The surface this antibody covers on vaccinia virus protein A33 centres on a short helix and its neighbouring loops, where exposed aromatic and aliphatic side chains lie beside acidic and basic ones. The structures described here are computed, and so is every change in binding; nothing has been measured.

Target sequence: STTQYDHKESCNGLYYQGSCYILHSDYQMFSDAAANCTAESSTLPNKSDVMITWLIDYVEDTWGSDGNPITKTTSDYQDSDVSQEVRKYFCVKTMN

Starting Fv, numbered sequentially along each chain: VH: QVQLVQSGPEVKKPGTSMKISCKASGFTSDINSIQWVRQARGQRLEWIGWIKIDRGRTNYAQKFQERVTITRDMSTSTAYMELSSLRSEDTAVYYCAASPIFGDPYGYWGQGTLVTVSS VL: DIQMTQSPSSLSASVGDRVTITCRASQSIYDALNWYQQKPGRAPKLLIYAASLLASGVPSRFSGSGSGTDFTLTISSLQPEDFATYYCQQSYDYPYTFGQGTKLEIK

Here is the predicted structure of the unmutated complex.
């Protein structure tokens, strides 16, 4: 088997260019979501990594690594106070 | 069997509203989003709008912004699209299409619903 | 709105032919492009997503390429069931616009 094919098969989530994006359906505040990802040797998605991929429709409105919800437009969330919000989130791990 | 089943055809008078349902069944993972698309006879596919299921966020094409509402009911796995102030040019087949969390983006399409607007 | 232009509008071909259909975006959409096949009276069927990724259950004779503004759908050896209309759709920015379609007819 090829490395790319084997990694896709072992990703229990969305696979794109060597990374596995795993949905966590529990609603968490940003800090708890980030800590949960770290506990899995993962991180929250970086907006710039997903903005130009088909993944954006999946990760939109979930926590991003910068502490804001990921969005295609800043005007939709620009005036929102997100500090007390809870959201679903993805944890991202690079597959070796 | 994985499928999206839409409500049946409708015949409407101008100025009224119509509402189409799109019920998901047989999916092994949650649905991330649903897009709504229409096609008049002999015309291209036209995007109407989109809903992300989790929090119900929507985006509509500007052409429809004043007349369309897309909603979902998570308990019945059903999305809805309502179009008000109908005109003869709204006559078309309307489709829903789903992106599941695991699977191909917009890999599943409903069978289509013919809406005919005539006096 | 991002305009999607397909070429050609229609095409006649024979079983076994190699067929190429193009789609051009009015601005860069990176790889956010889907290809669909639609037969009369039927819903569209997803063939390709992310410009080049083959959807589940789609035969390997279908392939997609391109990025930025210029995209190509290729059918390597045309089969009788491939006569249909083909649409591209960009999913980079709202509204998610479609091309006008390419009708592939039997010669």
């Amino acid at each position: 088997s090829t490395t790319q094919y084997d990694h896709k098969e072992s990703c229990n989530g969305l696979y794109y260019q060597g990374s596995c994006y795993i949905l966590h359906s529990d609603y968490q505040m940003f800090s708890d979501a980030a800590a949960n990802c770290t506990a899995e040797s993962s991180t929250l998605p970086n907006k710039s990594d997903v903005m130009i991929t088909w993944l954006i429709d999946y990760v939109e409105d979930t926590w991003g690594s910068d502490g804001n919800p990921i969005t295609k437009t800043t005007s939709d969330y620009q005036d929102s106070d997100v500090s007390q919000e809870v959201r679903k989130y993805f944890c991202v791990k690079t597959m070796n | 069997q994985v499928q999206l089943v839409q409500s049946g055809p409708e015949v409407k008078k101008p100025g009224t509203s119509m509402k189409i349902s799109c019920k998901a069944s047989g999916f092994t993972s949650d649905i991330n989003s649903i897009q709504w698309v229409r096609q008049a006879r002999g015309q291209r596919l036209e995007w109407i709008g989109w809903i992300k299921i989790d929090r119900g966020r929507t985006n509509y094409a500007q052409k429809f912004q004043e007349r369309v509402t897309i909603t979902r009911d998570m308990s019945t796995s059903t999305a809805y699209m309502e179009l008000s102030s109908l005109r003869s040019e709204d006559t078309a087949v309307y489709y829903c299409a789903a992106s599941p969390i695991f699977g191909d983006p917009y890999g599943y399409w409903g069978q289509g619903t013919l809406v005919t607007v005539s006096s | 709105d991002i305009q999607m232009t397909q070429s050609p509008s229609s095409l006649s071909a024979s079983v076994g032919d190699r067929v190429t259909i193009t789609c051009r975006a009015s601005q860069s959409i990176y790889d956010a492009l889907n290809w669909y096949q639609q037969k009369p009276g039927r819903a569209p069927k997803l063939l390709i997503y992310a410009a080049s990724l083959l959807a589940s259950g789609v035969p390997s004779r279908f392939s997609g390429s391109g990025s930025g503004t210029d995209f190509t759908l290729t059918i390597s050896s045309l089969q009788p069931e491939d006569f249909a209309t083909y649409y591209c759709q960009q999913s980079y920015d709202y509204p998610y616009t479609f091309g006008q379609g390419t009708k592939l007819e039997i010669k």

At the outset, the heavy chain lies against the target's Tyr58, Asp61 and Lys88, with CDR-H3 reaching Gly13 and Leu23. The light chain covers the target's Ile52, Trp54, Asp57 and Lys72. Each mutant is compared with the template, the best design up to that point.

Heavy-chain R55K replaces a CDR-H2 arginine that forms a salt bridge with the target's Asp61 while sitting near its Arg87. Predicted affinity is lower. Lysine loses the bridge but keeps the like-charge neighbour, so positive charge alone seems a poor substitute for arginine's reach and geometry.

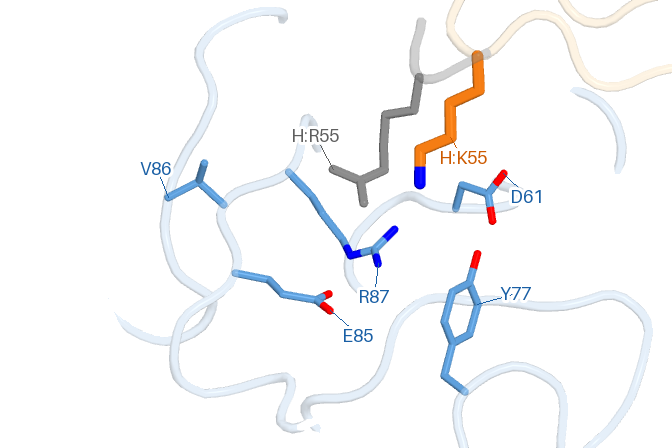
Heavy-chain R55K near the target's Asp61 and Arg87, with the old side chain gray, the new one orange and target residues blue. Throughout, dashed lines are the polar contacts of just the one model drawn; only those that persist from model to model count as bonds in the text.

Light-chain Y96W alters a CDR-L3 tyrosine that packs against the target's Asp57 and hydrogen-bonds to both Asp57 and Lys72. The result is a large predicted loss. The complex cannot be modelled with confidence, leaving no new contacts to interpret; the indole may be too bulky, and it lacks tyrosine's hydroxyl.

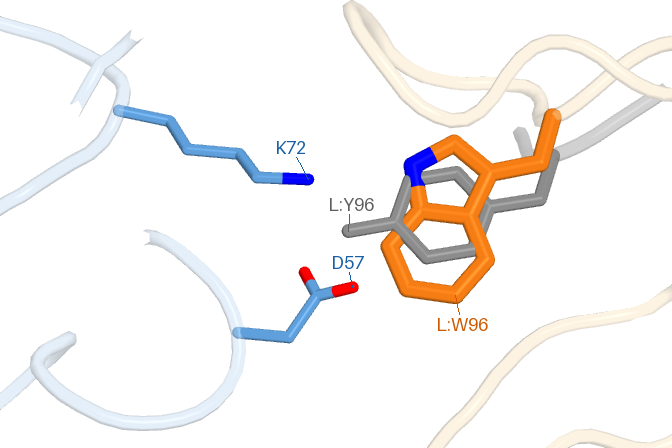
Light-chain Y96W with the target's Asp57 and Lys72.

The next mutant pairs heavy-chain S99G with light-chain L53F, at residues that only graze the target's Tyr58 and Trp54, respectively. Together they are predicted to weaken binding greatly. Gly99 still brushes Tyr58, Phe53 lightly meets the target's Lys8 and Tyr15, and heavy-chain Arg55 loses its salt bridge. These shifts hardly explain so large an effect, and neither mutation can be blamed alone.

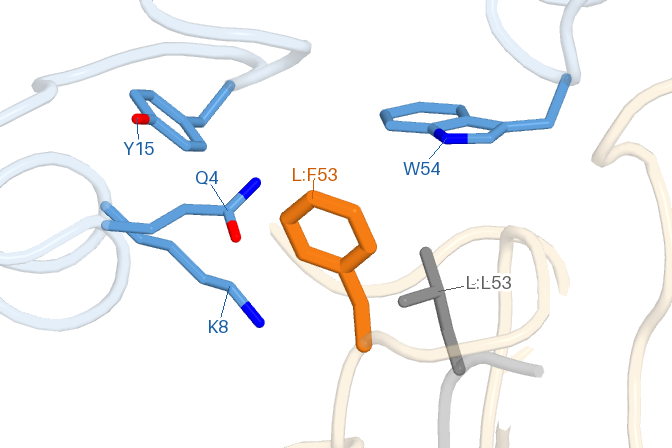
Light-chain L53F with the target's Lys8, Tyr15 and Trp54.

Light-chain Y49D changes a framework tyrosine resting on the target's Trp54. Predicted affinity falls sharply, and no reliable binding arrangement emerges. A short carboxylate probably cannot replace an aromatic face against tryptophan, and would be costly to bury there.

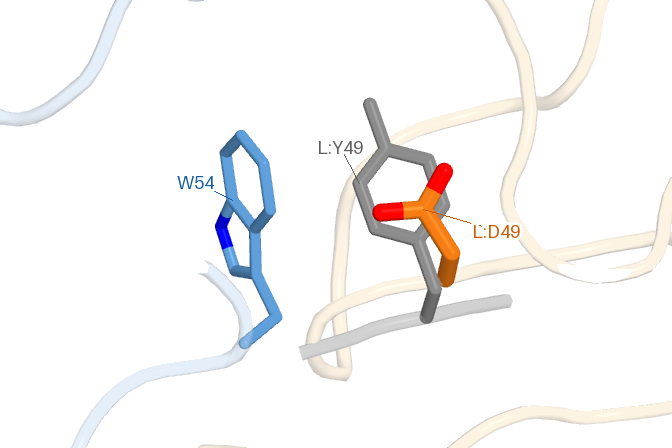
Light-chain Y49D beside the target's Trp54.

In CDR-H3, heavy-chain F102W enlarges a ring that packs on the target's Gly13. Predicted binding is essentially unchanged. Tryptophan keeps that contact and extends to the target's Asn12, suggesting that this edge of the site has room for bulk but does not reward it.

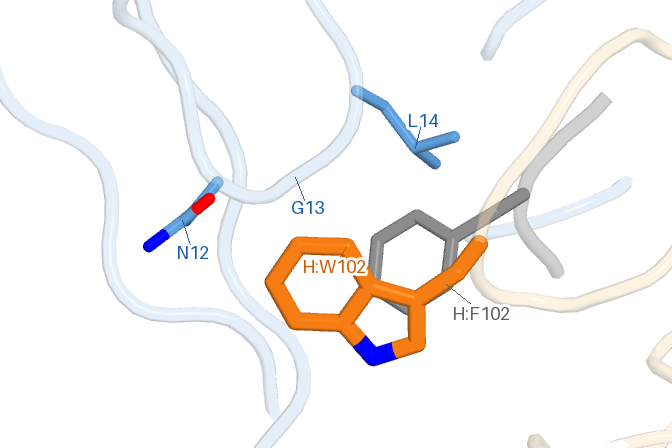
Heavy-chain F102W with the target's Asn12, Gly13 and Leu14.

Heavy-chain R55Y returns to the arginine paired with the target's Asp61. This mutant gives a predicted loss. Tyrosine packs against Asp61, and heavy-chain Arg57 trades its salt bridge with the target's Asp76 for one with Asp61, while heavy-chain Asp54 loses contact with the target's Tyr27. As with lysine, giving up the Arg55 bridge is a likely cost, even though the like-charge pairing with Arg87 is now gone.

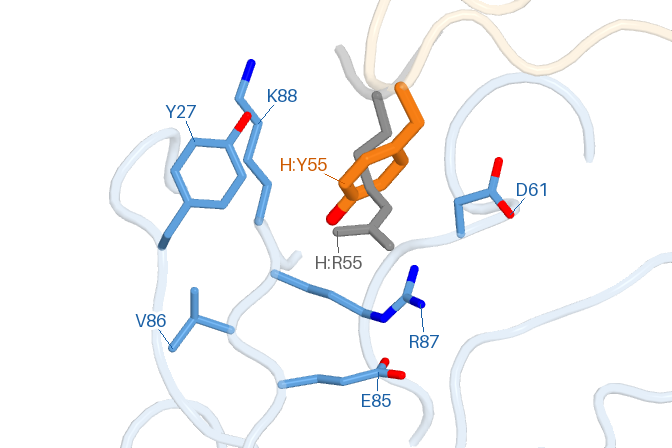
Heavy-chain R55Y among the target's Tyr27, Asp61, Arg87 and Lys88.

Light-chain Y96F removes just the hydroxyl from the tyrosine bonded to the target's Asp57 and Lys72. Predicted affinity is much lower, and again the modelled complex is too uncertain to read. Since phenylalanine adds no bulk, the missing hydrogen bonds are the simplest explanation for both substitutions at this position.

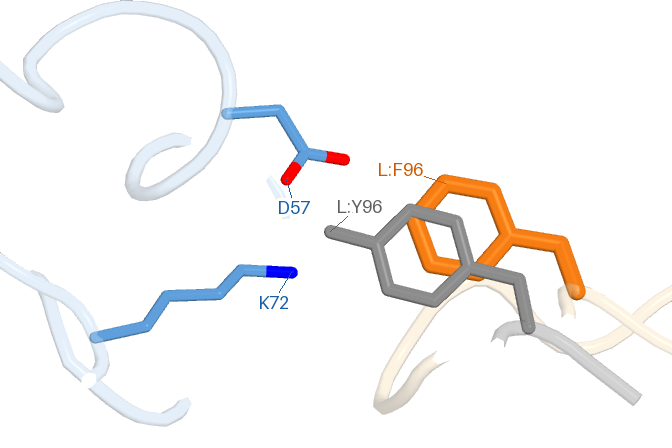
Light-chain Y96F with the target's Asp57 and Lys72.

Nearby, light-chain Y94W replaces a tyrosine that hydrogen-bonds to the target's Glu60 and packs on its Lys72. The mutation is predicted to strengthen binding, and this mutant becomes the template. Tryptophan gives up the hydrogen bond but packs against both residues. Heavy-chain Trp50 also engages the target's Asp57 and Glu60, and heavy-chain Lys52 adds a bond to the Asp57 backbone. The broader ring probably covers the aliphatic stems of the charged side chains better and helps seat CDR-H2.

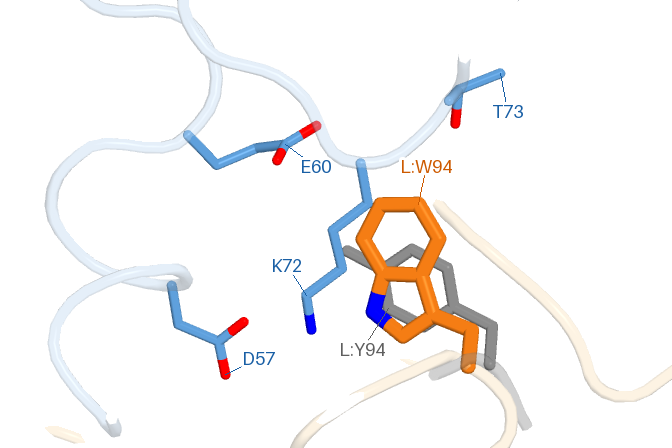
Light-chain Y94W with the target's Asp57, Glu60 and Lys72.

Heavy-chain K52I comes together with light-chain S91D. The lysine hydrogen-bonds to the target backbone at Asp57, Tyr58 and Glu60, whereas the serine only skims the target's Ile56 and Lys72. A large predicted loss follows. Ile52 retains packing on Glu60 but none of the hydrogen bonds, and Asp91 puts a negative charge near Asp57, which also loses its bond to heavy-chain Trp50. Lost bonding, repulsion or both could be responsible.

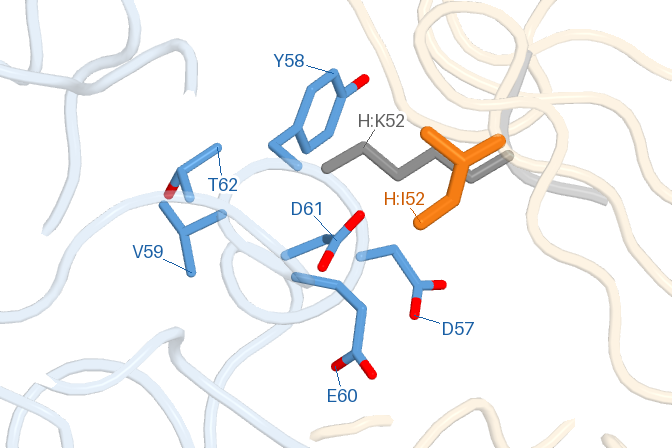
Heavy-chain K52I with the target's Asp57, Tyr58 and Glu60.

Heavy-chain F102P and light-chain Y92F jointly alter rings that lie on the target's Gly13 and Ile52, respectively. Predicted affinity stays about level, so the template is retained. Pro102 makes no persistent contact, Phe92 bonds through its backbone to the target's Lys72, and heavy-chain Ile101 gains packing on the target's Tyr58 and Phe90. The original ring at 102 may be dispensable, or these changes may offset one another.

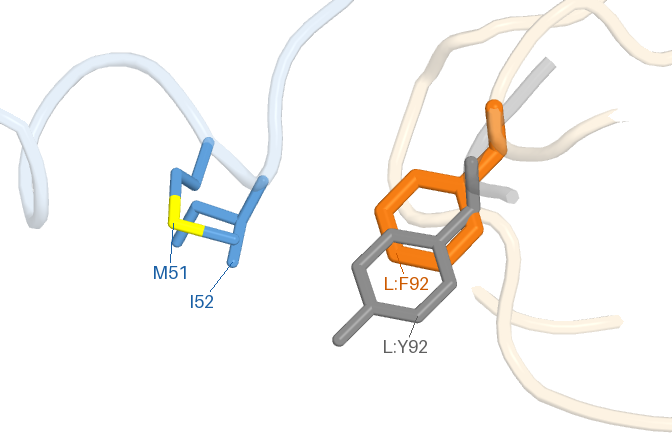
Light-chain Y92F beside the target's Met51 and Ile52.

Heavy-chain G103D is combined with light-chain L53I. The glycine's backbone hydrogen-bonds to the target's Tyr58, and the leucine is in marginal contact with its Trp54. There is no appreciable predicted change. Both contacts persist, as might be expected when one needs no side chain and the other involves a conservative swap.

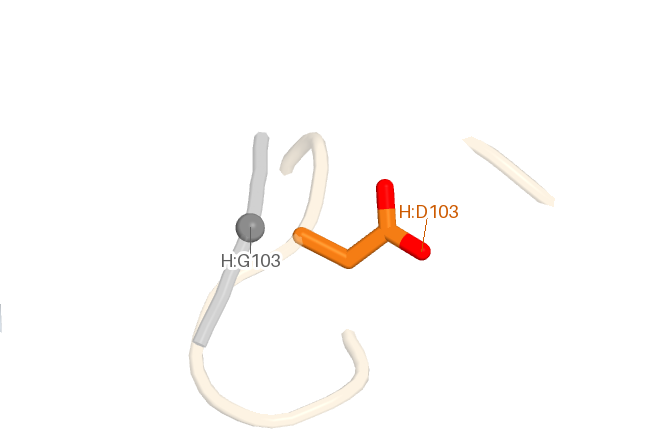
Heavy-chain G103D, with no target residue close enough to be drawn.

Heavy-chain P100G/F102Y changes the proline whose backbone bonds to the target's Tyr58 and the phenylalanine on its Gly13. The pair yields a predicted gain and is carried into the template. Gly100 only grazes Tyr58, but heavy-chain Pro105 now packs there. Tyr102 spreads across the target's Gly13, Leu14 and Leu23 and hydrogen-bonds to the Leu23 backbone. Those contacts may help, or glycine may let the loop settle better; this mutant cannot separate the two.

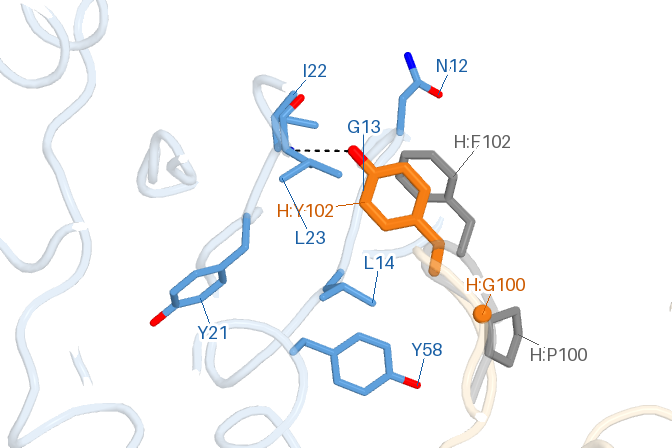
Heavy-chain P100G/F102Y with the target's Gly13, Leu14, Leu23 and Tyr58.

Light-chain A32V enlarges a CDR-L1 alanine that has no lasting contact with the target. Predicted affinity is higher, and the mutation joins the template. Valine packs on the target's Thr53, and light-chain Leu53 comes to rest on its Tyr16. The small branched side chain appears to fill a gap, outweighing the loss of a backbone bond from light-chain Ser91 to the target's Lys72.

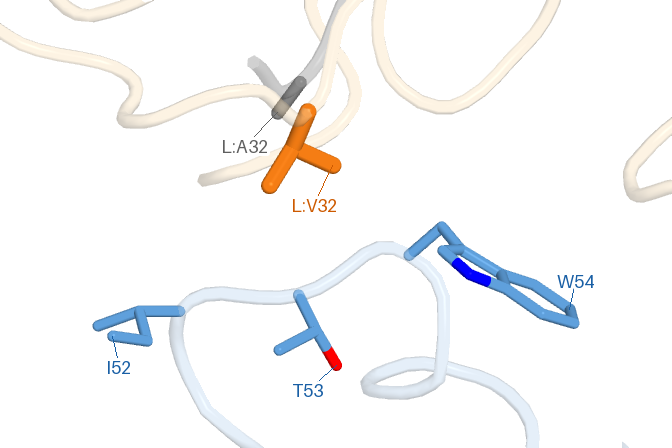
Light-chain A32V with the target's Ile52, Thr53 and Trp54.

Heavy-chain Y102L replaces the tyrosine spanning the target's Gly13, Leu14 and Leu23. Binding is predicted to remain much the same, and the template keeps tyrosine. Leucine contacts only Gly13, so the wider packing and backbone hydrogen bond seem to matter little. That points toward P100G as a source of the earlier predicted gain, although it is never tested alone.

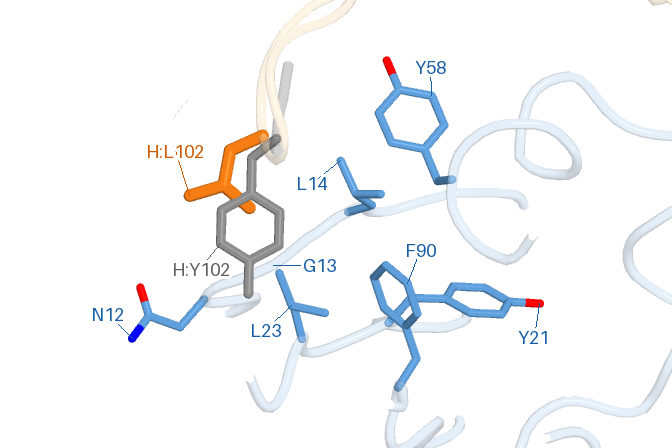
Heavy-chain Y102L with the target's Gly13, Leu14 and Leu23.

Heavy-chain K52Q neutralizes the lysine bonded to the target backbone at Asp57, Tyr58 and Glu60. Predicted affinity holds roughly steady, and the template stands. Glutamine keeps the Glu60 bond, while heavy-chain Asn32 shifts its own bond from the Asp57 backbone to that of Tyr58. A positive charge thus seems unnecessary here. The predicted loss with isoleucine could reflect its inability to donate a side-chain hydrogen bond, or the accompanying light-chain S91D.

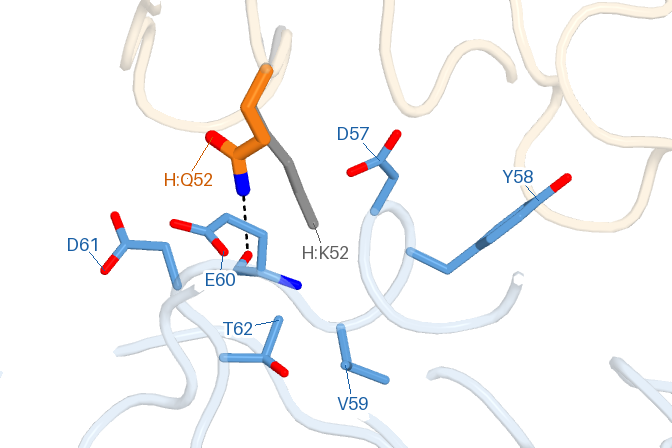
Heavy-chain K52Q with the target's Asp57, Tyr58 and Glu60.

The best design overall carries heavy-chain P100G/F102Y and light-chain A32V/Y94W. Its interface is modelled with confidence, and its predicted affinity is much higher than that of the starting antibody.

Final sequence: VH: QVQLVQSGPEVKKPGTSMKISCKASGFTSDINSIQWVRQARGQRLEWIGWIKIDRGRTNYAQKFQERVTITRDMSTSTAYMELSSLRSEDTAVYYCAASGIYGDPYGYWGQGTLVTVSS VL: DIQMTQSPSSLSASVGDRVTITCRASQSIYDVLNWYQQKPGRAPKLLIYAASLLASGVPSRFSGSGSGTDFTLTISSLQPEDFATYYCQQSYDWPYTFGQGTKLEIK

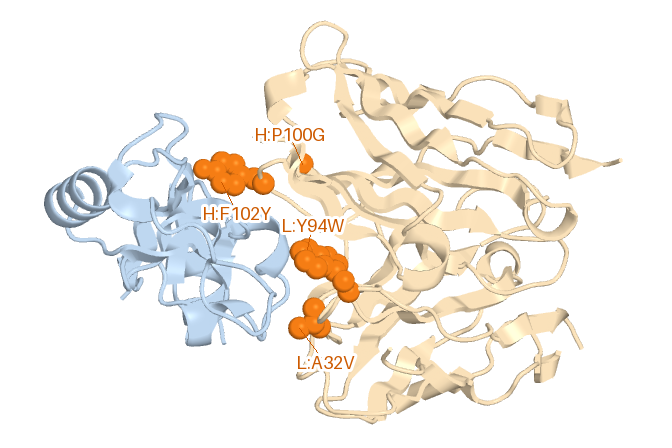
The final complex, with the target pale blue, the antibody pale orange and the side chains that differ from the start shown as orange spheres.

For this target, the predictions favor a firm hold on the stretch from Thr53 to Asp61 and on nearby Lys72. Light-chain position 96 calls for tyrosine, whose hydroxyl can bond to the target's Asp57 and Lys72, and position 94 for a broad tryptophan face over Glu60 and Lys72. Light-chain 49 is best left aromatic against Trp54, with a small hydrophobic residue such as valine at 32 to meet Thr53. On the heavy chain, the models prefer arginine at 55 for the target's Asp61 and accept either lysine or glutamine at 52 as a donor to the backbone. Heavy-chain Gly100 and Tyr102 are favored as a pair, though 102 tolerates varied side chains.

The predictions argue against losing the light-chain Tyr96 hydroxyl, placing aspartate against the target's Trp54, or swapping heavy-chain Arg55 for lysine or tyrosine. They also disfavor heavy-chain K52I with light-chain S91D, which brings an acid close to the target's Asp57, and heavy-chain S99G with light-chain L53F, although the responsible mutation in each pair remains unresolved.